Point mutations in a minibinder designed against a Vibrio universal stress protein

Target, a universal stress protein from Vibrio: MKYQHILVALELSEESQVLLQRASYMAKQHEAHVSFVHIDGSHGEIYPELVDIHNNPQQSPLHKETMDQLHGFEESFELPLKHFFVGTGDLADKLEATIGDNGIDLLICGHHHDFWSRIISYSKHLIHKSPVDILVVPINP

Starting minibinder, 66 residues: MERAETLEEFVRLMDEYERSGDPELKRRLAGLFYRAPSGRLIVYAVLFEPEDFVEAMRLARELAAQ

The site centred on the target strand containing D133 to V137, which paired with the binder's second strand and the following loop through backbone hydrogen bonds from binder L41, V43 and A45. On one side, the binder's first helix lay against target H111, W116, I120 and I127. On the other, its third helix covered target Y3, R22, Y25, M26 and L135.

All structures and outcomes were computed, with a model's assessment of the interface standing in for experimental measurement. Each mutant was compared with the parent sequence, meaning the best design up to that point, and a mutation was carried forward only if it improved on that design.

R40→F was predicted to impair binding severely. In the binder's second strand, R40 had lain along target S130, P131 and V132 and hydrogen-bonded to the backbone of S130. The mutant could not be placed confidently on the target. A rigid, nonpolar ring may suit this target loop less well than a flexible, positively charged side chain.

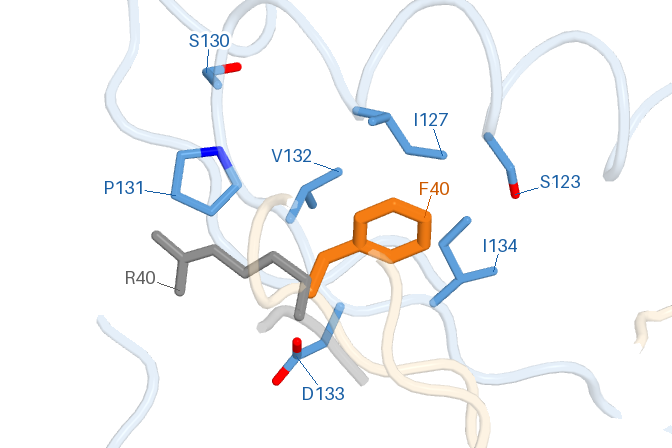
R40→F near target S130, P131 and V132, with the old side chain in gray, the new one in orange and target residues in blue. The close-ups each come from a single predicted structure, whose polar contacts are dashed; a bond that most other predictions lack is treated as absent in the text.

When R40→E was introduced into the parent sequence, predicted binding declined sharply, again with no reliable arrangement of the complex. Glutamate cannot donate hydrogen bonds as arginine does, and it might be repelled by nearby target D133. Both replacements removed a long, positively charged side chain, which was plausibly their shared cost.

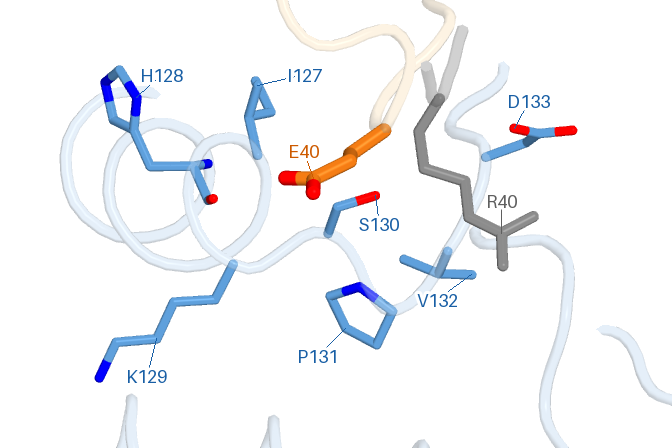
R40→E, overlaid on the parent's pose, near target S130, P131, V132 and D133.

V43→Y was flagged as lowering predicted affinity. Like valine, the tyrosine in this strand position formed backbone hydrogen bonds with target I134 and V136 and rested against L135. Elsewhere, the backbone of binder F48 gained a hydrogen bond to target R22, while binder V54 lost contact with target Q29. The larger ring may have displaced the third helix.

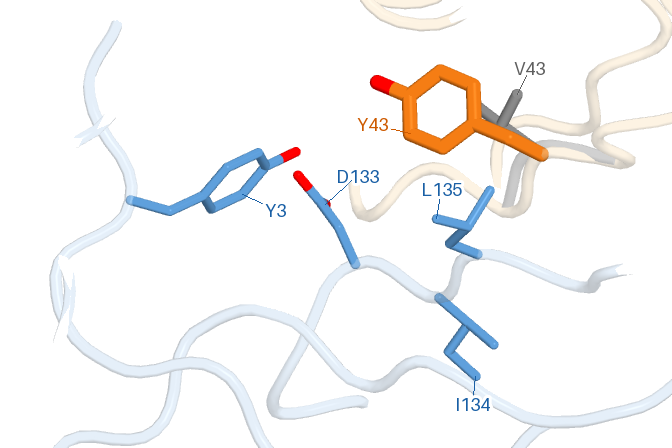
V43→Y near target Y3, D133, I134 and L135.

L41→K yielded a binder expected to grip the target far less firmly than the parent sequence did. Binder L41 had joined the strand pairing through backbone hydrogen bonds to target D133 and I134, whereas the mutant had no dependable bound position. Lysine has the same backbone groups, so the cause probably lay in putting a charge where a hydrophobic side chain had supported the strand.

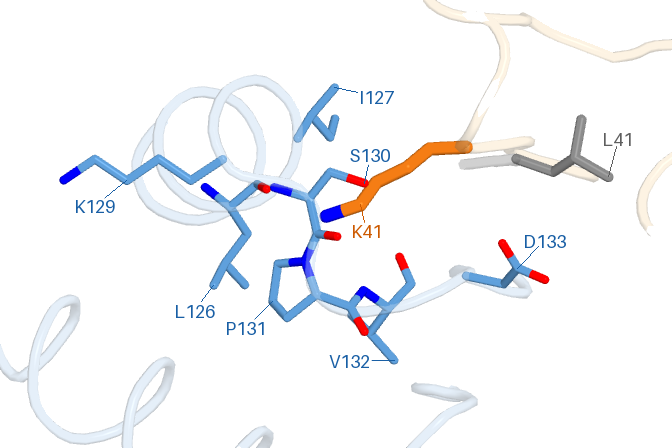
L41→K, overlaid on the parent's pose, near target P131, V132 and D133.

For Y44→W, the model returned essentially unaltered binding. The tyrosine, at the end of the binder's second strand, had touched target V136 and P138; tryptophan kept V136 and exchanged P138 for H111. Either aromatic ring appeared adequate. Binder R40 also lost its hydrogen bond and packing with target S130, suggesting that those contacts alone did not explain the value of arginine.

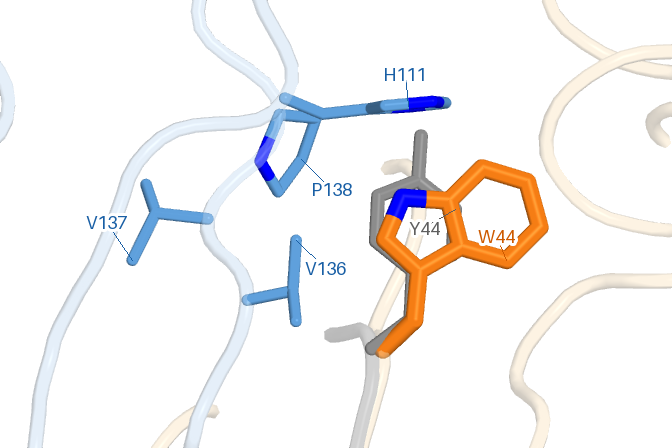
Y44→W near target H111, V136 and P138.

M57→A was expected to weaken binding. From the third helix, binder M57 had reached target Y3 and L135, whereas alanine only grazed Y3, M26 and H30. Binder R61 lost its hydrogen bond to target Y3, although binder Y44 gained a hydrogen bond and packing with target H111. The shorter side chain probably left a hydrophobic space unfilled.

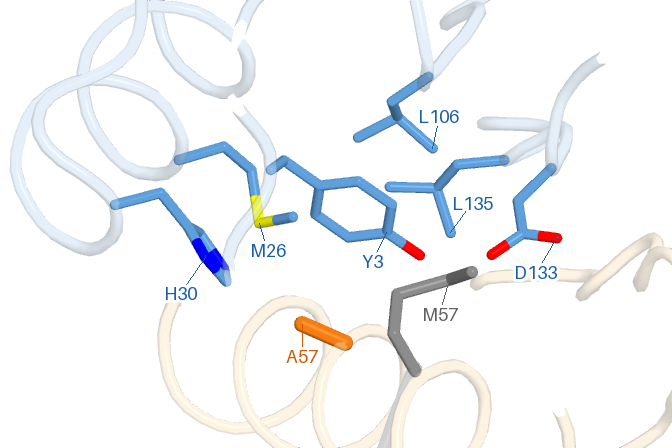
M57→A near target Y3, M26, H30 and L135.

I42→T amounted to a large impairment in the prediction. Binder I42, in the middle of the paired strand, had nestled against target I127 and I134, and with threonine no convincing complex emerged. Threonine is also β-branched and well suited to strands, so the loss of hydrophobic bulk was a likelier cause than backbone preference.

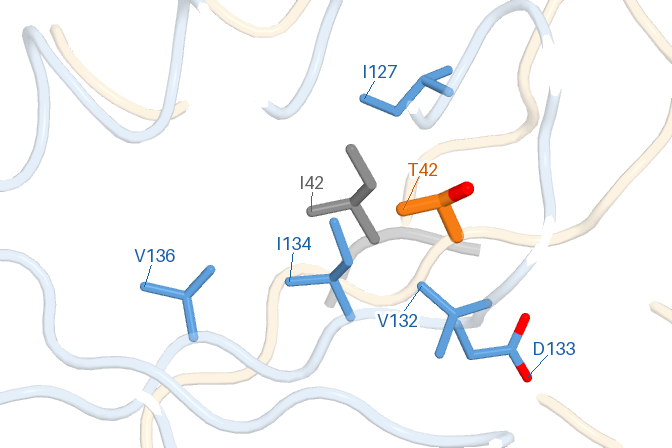
I42→T, overlaid on the parent's pose, near target I127, I134 and V136.

With L41→R in the parent sequence, modelled binding fell steeply. The binder's placement became too uncertain to assess the former backbone bonds to target D133 and I134. Arginine might in principle pair with D133, but the similar result with lysine suggested that a long, charged side chain could not replace leucine here.

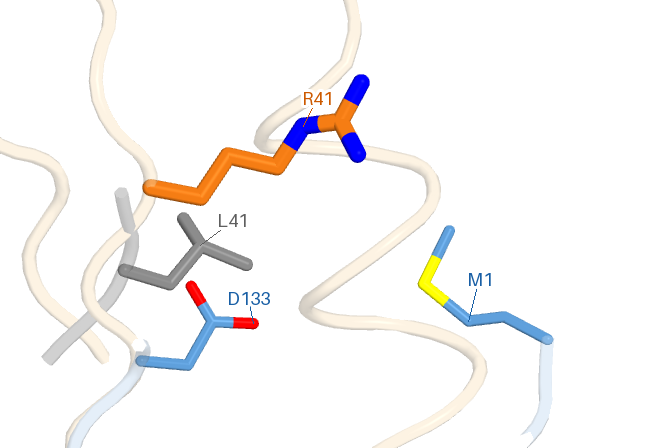
L41→R, overlaid on the parent's pose, near target M1 and D133.

P50→W registered as roughly flat in predicted affinity. Early in the third helix, binder P50 had leaned on target Y25, while tryptophan lay against Q21 and R22 instead. The hydrogen bond from binder R40 to target S130 was lost as well. The large ring seemed to trade one surface contact for another without net benefit.

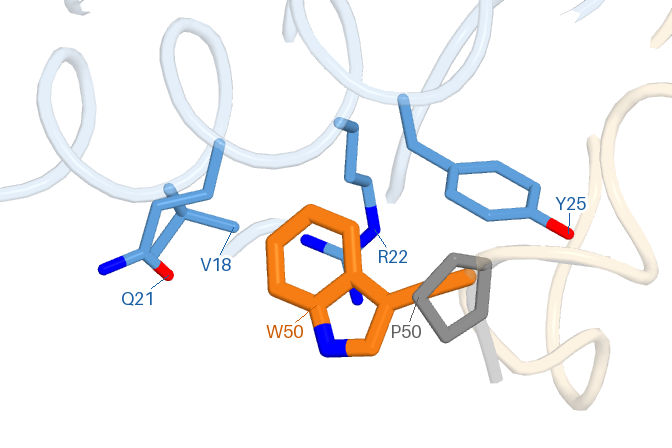
P50→W near target Q21, R22 and Y25.

R61→Q gave a binder predicted to hold the target about as firmly as the parent sequence did. Binder R61, late in the third helix, had touched target M1, hydrogen-bonded to Y3 and formed a salt bridge with D133. Glutamine kept only the bond to Y3, and binder R40 again lost its bond to target S130. The salt bridge apparently added little, as is common for ion pairs near solvent.

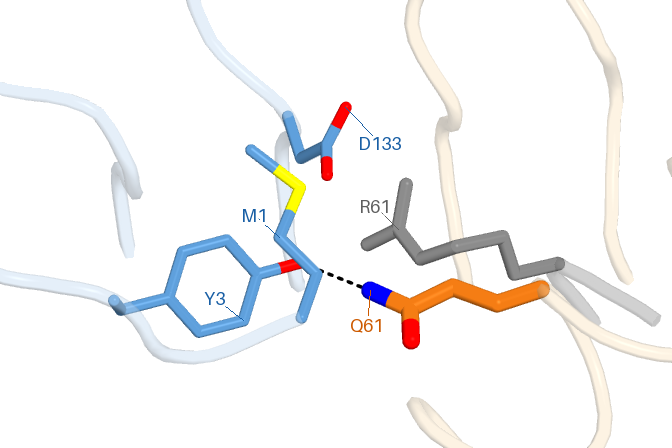
R61→Q near target M1, Y3 and D133.

The computed result for A45→M was impaired binding. This residue, in the loop after the binder's second strand, retained its backbone hydrogen bond with target V136 and added packing against L135. Binder Y44 gained contact with target H111, and binder R40 lost its bond to target S130. These contacts did not explain the decline.

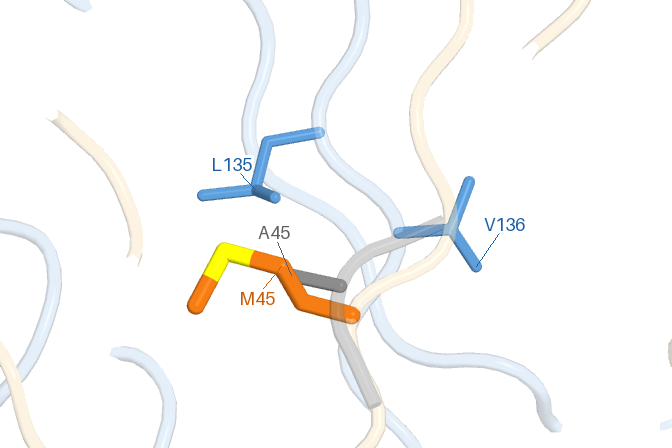
A45→M near target L135 and V136.

M57→Y was predicted to weaken binding greatly. Tyrosine kept the methionine's contact with target L135, lost that with Y3 and formed hydrogen bonds to the backbone of I134 and L135. Binder R40 left target S130 and bonded to the backbone of P131, while binder F48 gained a backbone bond to target R22. A rigid ring with a polar tip may have disturbed the paired strands. Taken with the alanine mutant, this suggested a need for a flexible, hydrophobic side chain of intermediate size.

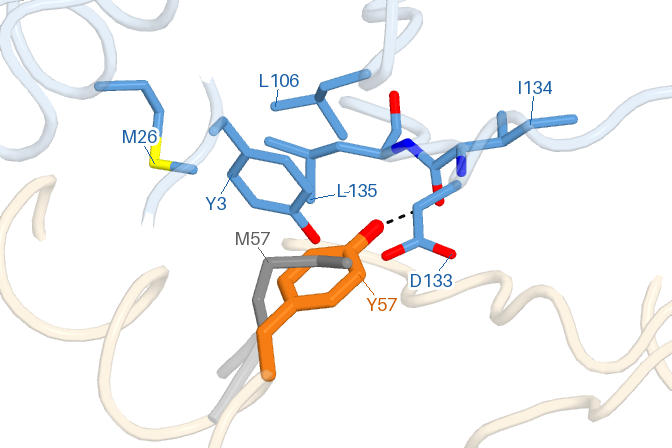
M57→Y near target Y3, M26, I134 and L135.

I42→S was, by prediction, a severe impairment. Where the binder's isoleucine had fitted against target I127 and I134, serine gave no trustworthy bound structure. It is smaller and more polar still than threonine, and both results pointed to a need for nonpolar packing against these target isoleucines.

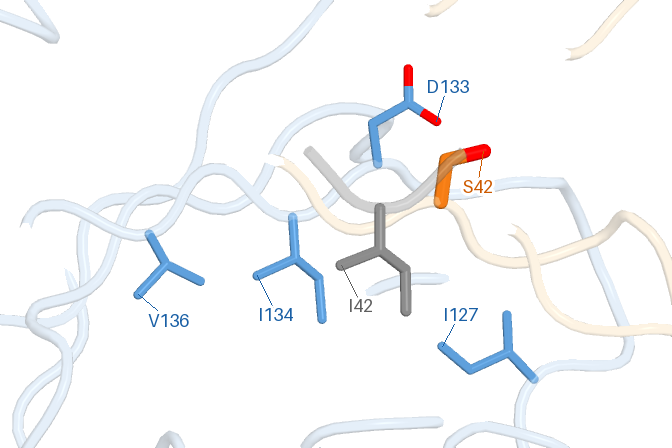
I42→S near target I127, I134 and V136.

When E18→A was introduced, predicted binding held about steady. Binder E18, in the first helix, had rested against target H111, while alanine made only glancing contact with H111 and H113. Binder Y44 picked up contact with target H111, possibly compensating, and the bond between binder R40 and target S130 disappeared. The starting design remained the parent sequence.

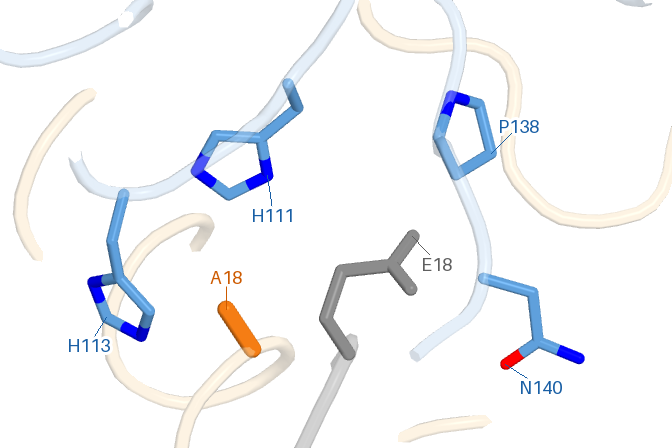
E18→A near target H111, H113, P138 and N140.

M14→F was flagged as sharply lowering predicted affinity. From the first helix, binder M14 had fitted among target H111, W116 and V136, but the mutant could not be positioned with confidence. Methionine can bend to fill an irregular recess, which the rigid phenyl ring probably could not.

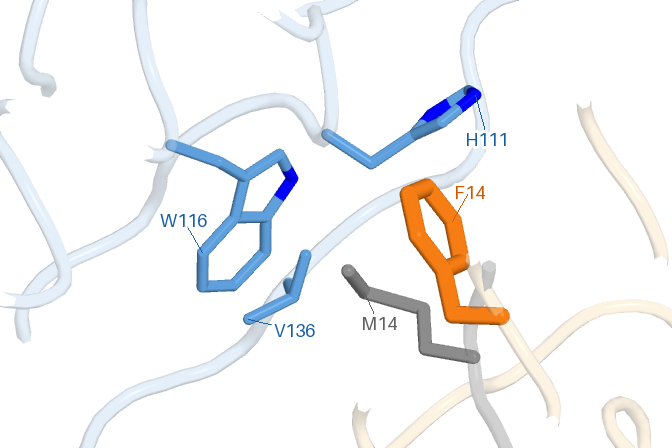
M14→F, overlaid on the parent's pose, near target H111, W116 and V136.

F53→D yielded a binder predicted to grip the target more firmly than the parent sequence did. In the third helix, binder F53 had contacted target R22, M26, L135 and V137. Aspartate gave up M26 and V137, still touched L135 and formed a salt bridge with R22. Binder V54 gained contact with target Y25, while binder R40 lost its bond to target S130. Pairing with the target's positive charge appeared to outweigh the lost aromatic packing, and the smaller residue may also have let the helix settle. This mutant became the parent sequence.

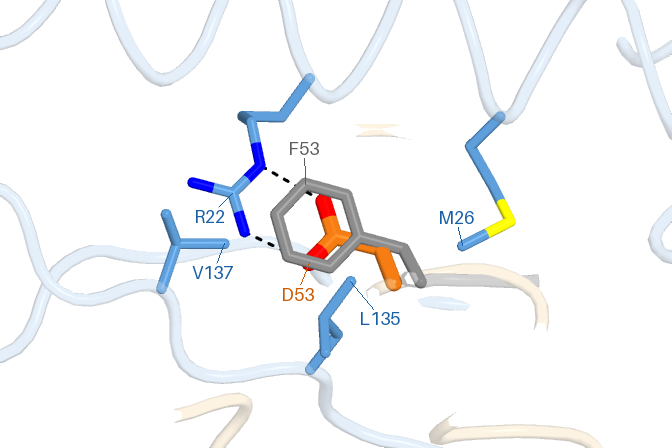
F53→D near target R22, M26, L135 and V137.

For F48→D, made in the parent sequence carrying D53, the model returned improved binding. Binder F48, in the loop before the third helix, had lain against target P138 and P141 and formed a backbone hydrogen bond to R22. Aspartate only brushed R22, while binder M57 gained packing against target Y3, a contact also seen in the starting design. The contacts did not clearly explain the gain, although added negative charge near target R22 may have helped. The mutation was kept.

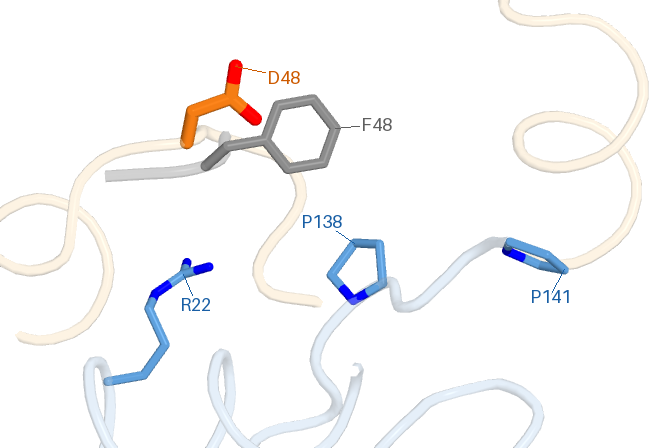
F48→D near target R22, P138 and P141.

The best design combined F53→D and F48→D and was predicted to bind far better than the starting design: MERAETLEEFVRLMDEYERSGDPELKRRLAGLFYRAPSGRLIVYAVLDEPEDDVEAMRLARELAAQ

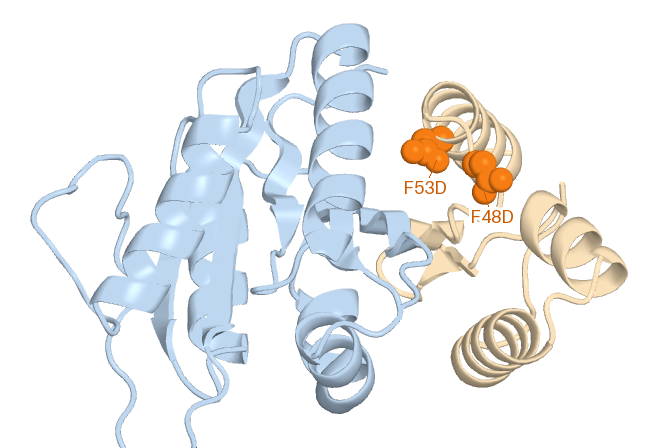
The final complex, with the target in pale blue, the binder in pale orange and the side chains changed by F48→D and F53→D as orange spheres.

Overall, the predictions favored a binder that paired its backbone with target D133 to V136 through positions 41, 43 and 45 and surrounded that pairing with well-fitted nonpolar side chains. On the binder, these were leucine at 41, isoleucine at 42, compact residues at 43 and 45, and flexible methionines at 14 and 57. Arginine was preferred at binder position 40, beside the target loop around P131, and aspartate at 48 and 53, near target R22. Binder positions 18, 44, 50 and 61 each tolerated the one replacement tried. The predictions disfavored an aromatic or acidic residue at 40, positive charge at 41, small polar residues at 42, added bulk at 43 or 45, rigid rings at 14 or 57, and truncation at 57.